Q: The target is a homing endonuclease LAGLIDADG domain-containing protein from the Parcubacteria group.

Target sequence: MGSRPNKLNLAYIAGFLDGDGSLMLQVKRRSDIKKGWRLMATICFYQDSHHDKPLYWIRKQLDIGYISKRNDNITELRINGFEQIGQILEELLPFLRFKKRQARKMIKCLNFLLVKGKNLGKQDCEKIIDYLQSVQNLNYRSHHKRTRKDLLKIFGLTP

Starting minibinder: SELKAEESRLLLKLDDLLNNFMEVSKNLVEQGKKGMANAAKRGNGSIEGFSAEELEVLQGAFEEMEKIDAKIDEVEEKIAEVRKKMQ

Here is the predicted structure of the unmutated complex.
């Protein structure tokens, strides 16, 4: 939990997310679990490694995330966790300008997952696929968008 | 201009809808947590342990959130159209 940032700091963080960040909702194939797949939600912030001090400030304000330096002089702050990301996005939503729609679609999906939990029927999985597609279609930087056919296959819903 | 007046009206509507979206989202999570706590008392801390009344409340909240989000999408599309006409 820690101390939550004030509205001024949230607006600043939202500006960073709009300019130098991404919102990702991904499905991973998982042979090591019964249902065969796992969802992962990510907020990621990017900076030039020579000027990455703002990422440490953001992590301190949000009290969450893992900072790593890539071999291409980019530093990332990555945040995972359905409930944590949902809370962060709701706080940022009034201040987002470019990623506001993506954030709303992501919030809807995260709320659905948090409430539905582990026991997901066929209709629940179809709804999750709708959410995945809506978030992926709004992410201009993703080159690995899955088709609905591929998503249905991953979720075991192909006829 | 008429286009600028229409844009301003749509932006005010968008702000109101966004506030409603956040209120409904918060309520949905709160009702889910409440239901999970009650379900745990019943020996099944999952959605299968929810009462019929709790499930009905959740279904209503999901439906409301979807309706508000759809209205926001419509307003955002109208704003984009108005701004394109002003170029």
């Amino acid at each position: 939990m820690g101390s939550r940032p004030n509205k001024l700091n949230l607006a600043y963080i939202a500006g960073f997310l709009d300019g130098d960040g991404s919102l990702m909702l991904q499905v991973k194939r998982r042979s090591d679990i019964k249902k065969g797949w796992r969802l992962m939600a990510t907020i990621c912030f990017y900076q030039d490694s020579h000027h990455d001090k703002p990422l440490y400030w953001i992590r301190k304000q949000l009290d969450i995330g893992y900072i790593s330096k890539r071999n291409d002089n980019i530093t990332e702050l990555r945040i995972n966790g359905f409930e944590q990301i949902g809370q962060i996005l709701e706080e940022l939503l009034p201040f987002l300008r470019f990623k506001k729609r993506q954030a709303r679609k992501m919030i809807k999906c995260l709320n659905f997952l948090l409430v539905k939990g582990k026991n997901l029927g066929k209709q629940d999985c179809e709804k999750i696929i709708d959410y995945l597609q809506s978030v992926q279609n709004l992410n201009y930087r993703s080159h690995h968008k899955r088709t609905r056919k591929d998503l249905l296959k991953i979720f075991g819903l192909t006829p | 201009s008429e286009l600028k007046a229409e844009e301003s009206r749509l932006l005010l509507k968008l702000d109101d809808l966004l506030n409603n979206f956040m209120e409904v989202s918060k309520n949905l999570v709160e009702q889910g947590k409440k239901g999970m706590a009650n379900a745990a008392k019943r020996g099944n801390g999952s959605i299968e342990g929810f009462s019929a009344e709790e499930l009905e409340v959740l279904q209503g909240a999901f439906e409301e959130m979807e309706k508000i989000d759809a209205k926001i999408d419509e307003v955002e599309e109208k704003i984009a159209e108005v701004r394109k006409k002003m170029q």

A: All structures and effects on binding here are computed predictions, untested by experiment.

Q: Would you expect the binder mutations L18→Q, I47→P and F62→H to destabilise the complex?

A: Yes, it is likely destabilised, so the start remains the working design. In helix 1, Q18 still lies against target K100 and adds a hydrogen bond. Loop residue P47 settles on target K116 and G117. In helix 2, H62 hydrogen-bonds to the target's Y131 and K108 backbone but loses phenylalanine's contact with V115. The cost can't be assigned to one mutation.

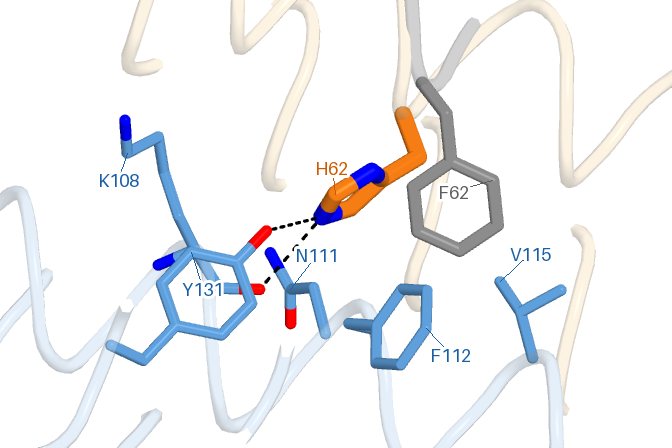
F62→H beside target K108, F112, V115 and Y131, with the old side chain gray, the new one orange and target residues blue. Dashes in these pictures mark polar contacts in a single prediction; the description keeps to bonds found in a majority of the models.

Q: How does binding shift, if at all, with K33→N, M36→Y and D69→W?

A: Predicted binding drops sharply. The binder sits differently, with N33 and Y36 by target Y12, and W69 on target F95 and R97. Gone are the salt bridges from K33 to target E83 and from D69, in helix 2, to target R104, K105 and K108. That basic patch probably suits an acid better than a bulky neutral ring.

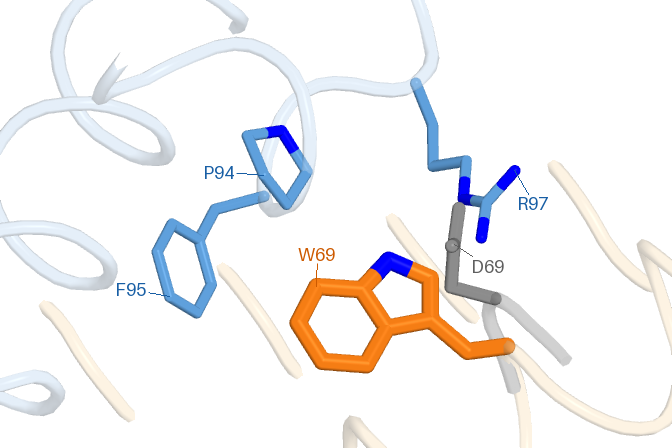
D69→W near target P94, F95 and R97, with the old binder laid onto the new pose.

Q: Is the binder improved by M22→H with I47→P?

A: It appears not; predicted binding worsens. In helix 1, M22 rests on target L93 and P94, whereas H22 hydrogen-bonds to target E90. P47 meets target G117, and binder F62 loses target V115. Either lost hydrophobic contact or a stiffer loop could be responsible.

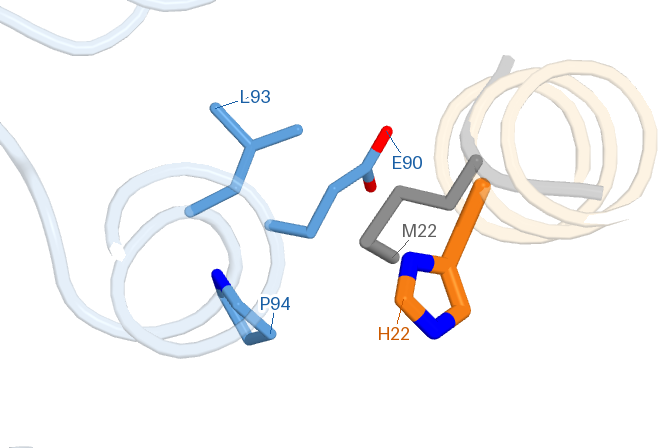
M22→H with target E90, L93 and P94.

Q: Would L18→Y, F21→E and L28→T destabilise the complex?

A: Yes, likely severely, and no reliable pose emerges. The original helix 1 residues all touch the target: L18 at K100, L28 at N111, and F21 among L93, R104, I107 and K108. Putting a charge where F21's ring sits may be particularly costly.

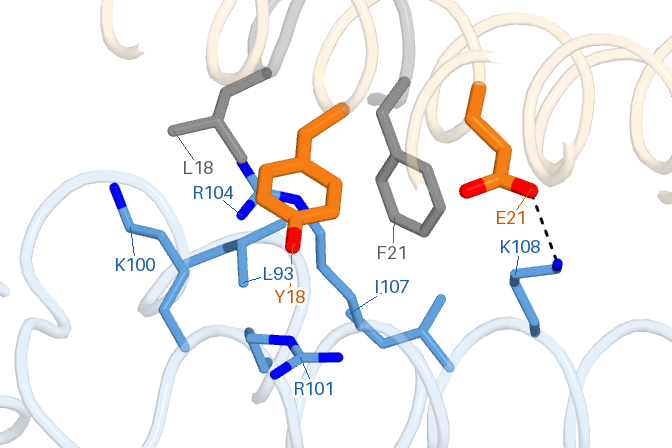
F21→E and L18→Y with target L93, K100, R104, I107 and K108.

Q: What happens to binding with S25→I and M65→S?

A: It is predicted to fall steeply, leaving the binder's placement uncertain. Isoleucine cannot make S25's hydrogen bonds to target E90 and N111, and serine may be too short to replace M65, which reaches from helix 2 to target K108.

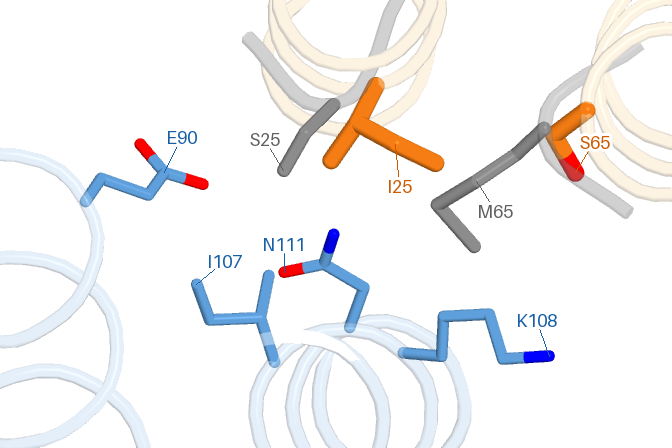
S25→I and M65→S near target E90, I107, K108 and N111, with the variant laid onto the earlier pose.

Q: Do F62→W, M65→W and D69→E improve the binder?

A: It appears not; modelled binding is much worse, with no dependable pose. F62 covers target F112 and V115, while M65 and D69 meet target K108. The tryptophans may crowd this face of helix 2, and glutamate keeps the charge but could misplace it.

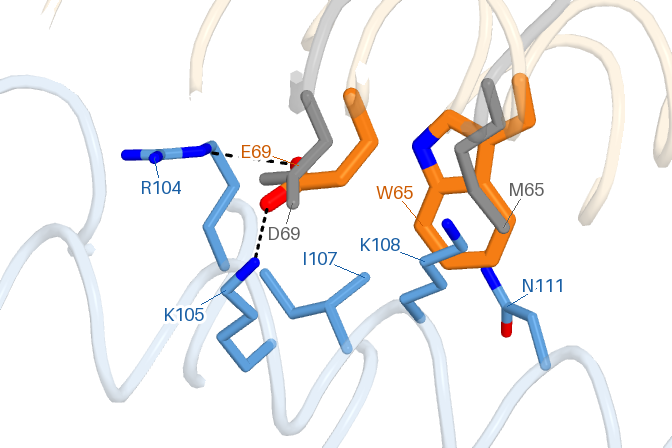
D69→E and M65→W with target R104, K105, K108 and N111.

Q: Would you expect G35→A and Q59→K to destabilise the complex?

A: Yes, the predicted loss is large. Position 35 in helix 1 makes no lasting contact either way. In helix 2, K59 now grazes target V115, while binder L58 loses its hold there. These small changes don't explain so large a drop.

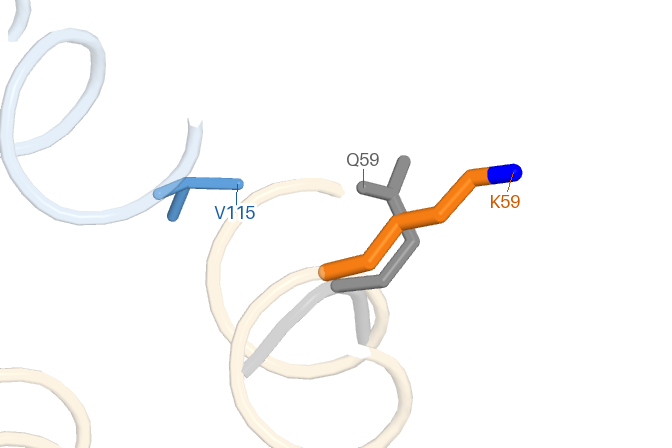
Q59→K near target V115, with the old binder laid onto the new pose.

Q: How does binding shift with E66→R, I72→M and D73→S?

A: It is expected to shift far downward. In helix 2, E66's salt bridges to target K108 and K127 vanish, as do D73's to target R101, R104 and K105. The binder repositions, with M72 and S73 at target R97. Reversing one acid and removing another probably spoils the charge match.

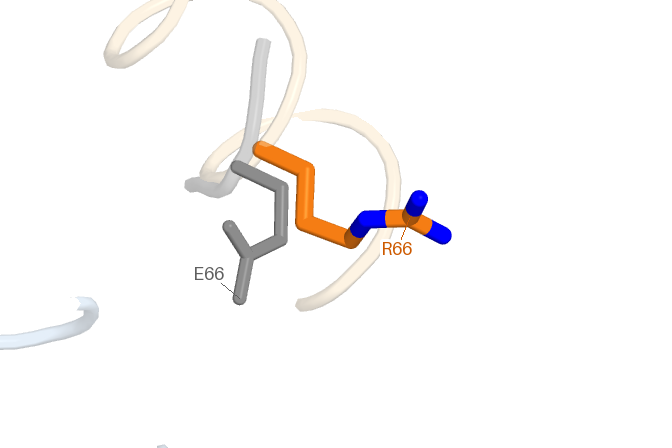
E66→R, with the old binder laid onto the new pose and no target residue near enough to draw.

Q: Is the binder improved by M22→H, L28→F and G32→Q?

A: It appears so; predicted binding strengthens, and this variant becomes the working design. H22 hydrogen-bonds to the side chain and backbone of target E90, this time keeping methionine's contacts with L93 and P94. F28 extends beyond target N111 to L114 and V115, and Q32 reaches L114, where glycine only brushed V115. Binder K26 and V29 also join in, though S25 loses its hydrogen bonds and F21 leaves target I107. Broader packing along helix 1 plausibly outweighs those losses, but no mutation can take sole credit.

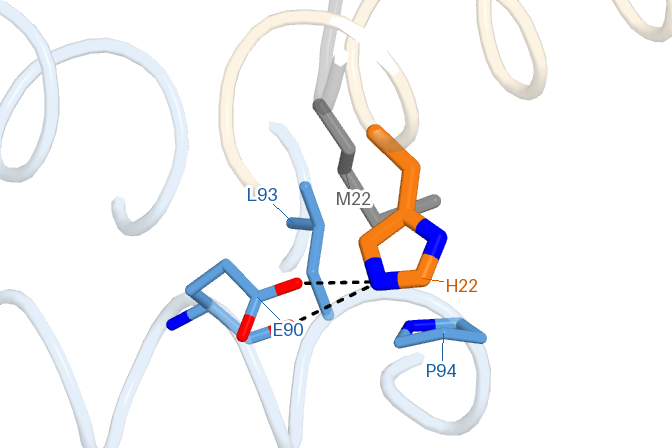
M22→H beside target E90, L93 and P94.

Q: Would adding F62→H and E63→D destabilise the complex?

A: No, it is likely stabilised, and both join the working design. H62 stays against target K108 and F112, giving up N111 and hydrogen-bonding to Y131, which binder E66 now also leans on. Position 63 has no stable contact before or after. Histidine may fit by offering a ring with a polar edge, though its appearance in an earlier, weaker variant suggests that context matters.

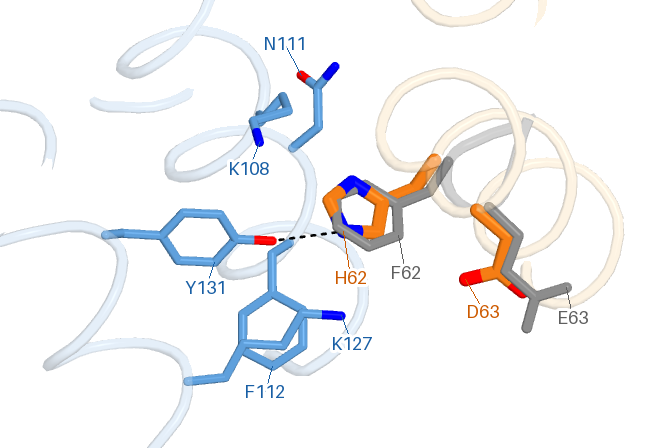
F62→H and E63→D with target K108, N111, F112 and Y131.

Q: Does binding shift with D16→P, N20→E and S25→I?

A: Not appreciably in the predictions, so the working design stands. Positions 16 and 20 of helix 1 stay clear of the target. I25 nestles against target E90 and I107, which serine only skimmed, while binder L18 loses target R104. With S25's hydrogen bonds already gone, replacing it may cost little.

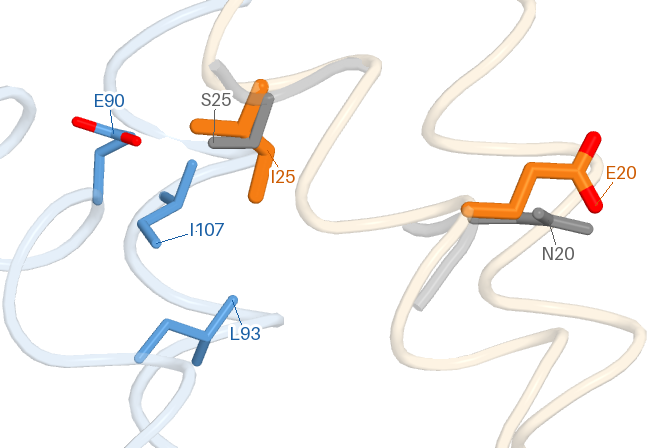
S25→I and N20→E with target E90, L93 and I107.

Q: Do I47→P and M65→S make a better binder?

A: It appears not; computed binding is far worse, with no trustworthy pose. In the working design, loop residue I47 touches target L114 and M65 touches target N111. Every variant with either mutation has lost ground, though neither is tested alone.

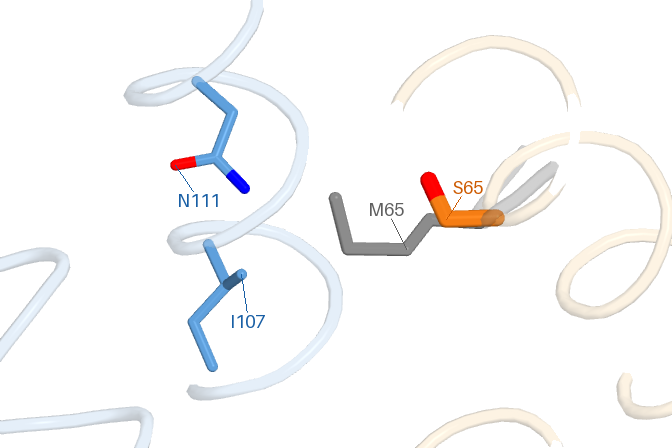
M65→S near target I107 and N111, with the variant laid onto the earlier pose.

Q: Would F21→L with E66→R destabilise the complex?

A: Yes, likely by a wide margin, and the binder can't be placed reliably. Leucine offers less surface than F21 to target L93, R104 and K108. Arginine replaces an acid paired with target K108 and K127, so repulsion is a plausible contributor.

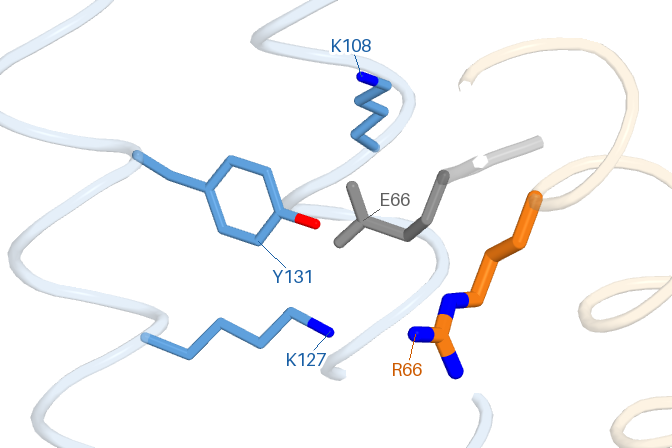
E66→R with target K108, K127 and Y131.

Q: How does binding respond to F21→W and M36→V?

A: It is predicted to weaken greatly. W21 keeps phenylalanine's partners and adds target I107, while V36 loses only a glancing touch on target E83. The contacts don't account for this result.

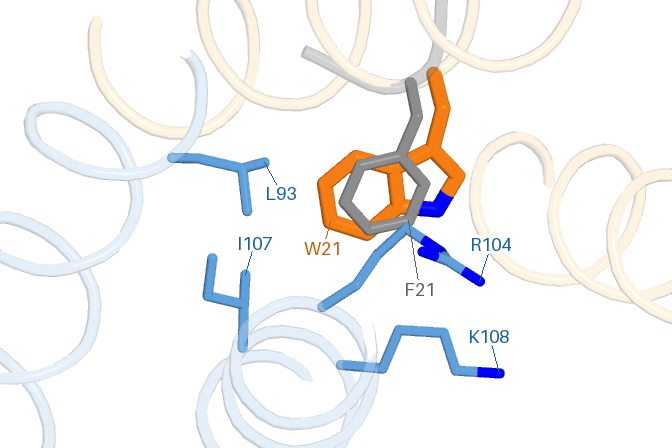
F21→W among target L93, R104, I107 and K108.

Q: Is the binder improved by F21→M, K33→R and D69→Q?

A: It appears not; predicted binding is much poorer. The pose changes, with M21 and Q69 at target R97, and R33 pairing with target D20 where lysine grazed Q87. Losing both F21's ring and D69's salt bridges probably unseats the binder.

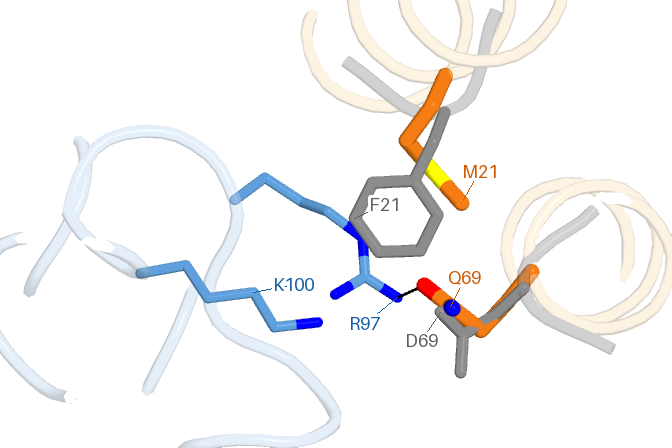
D69→Q and F21→M near target R97 and K100, with the old binder laid onto the new pose.

Q: Which design is best overall?

A: The one carrying M22→H, L28→F, G32→Q, F62→H and E63→D. It is predicted to bind far better than the start, with a confidently modelled interface.

Final sequence: SELKAEESRLLLKLDDLLNNFHEVSKNFVEQQKKGMANAAKRGNGSIEGFSAEELEVLQGAHDEMEKIDAKIDEVEEKIAEVRKKMQ

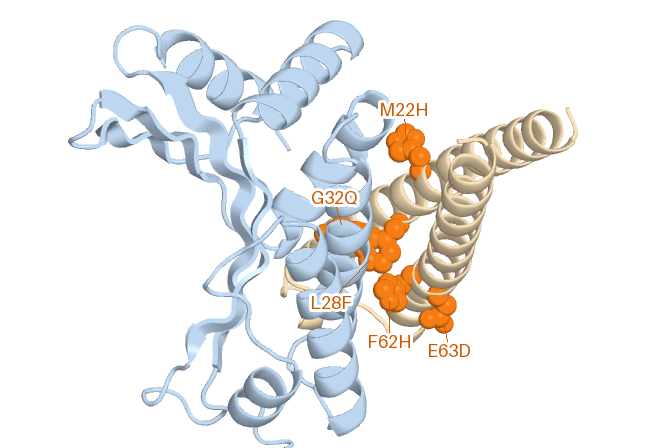
The final complex, with the target pale blue, the binder pale orange and side chains that differ from the start as orange spheres.

Q: What does this target want from a binder?

A: The predictions favor acids on helix 2: E66, D69, D73 and E76, facing the target's R101, R104, K105, K108 and K127. Nearby, they favor a hydrogen-bonding ring, H62, between target F112 and Y131, and flexible, nonpolar M65. On helix 1, they favor phenylalanine at 21 against target L93, R104 and K108, and at 28 against target N111, L114 and V115. Polar H22 meets target E90, and Q32 hydrogen-bonds to target E83 and Q87 in the final model.

They disfavor neutralising or reversing the acids at 66, 69 and 73, replacing F21, serine or tryptophan at 65, and proline at 47. Because every variant combines mutations, each preference remains an inference.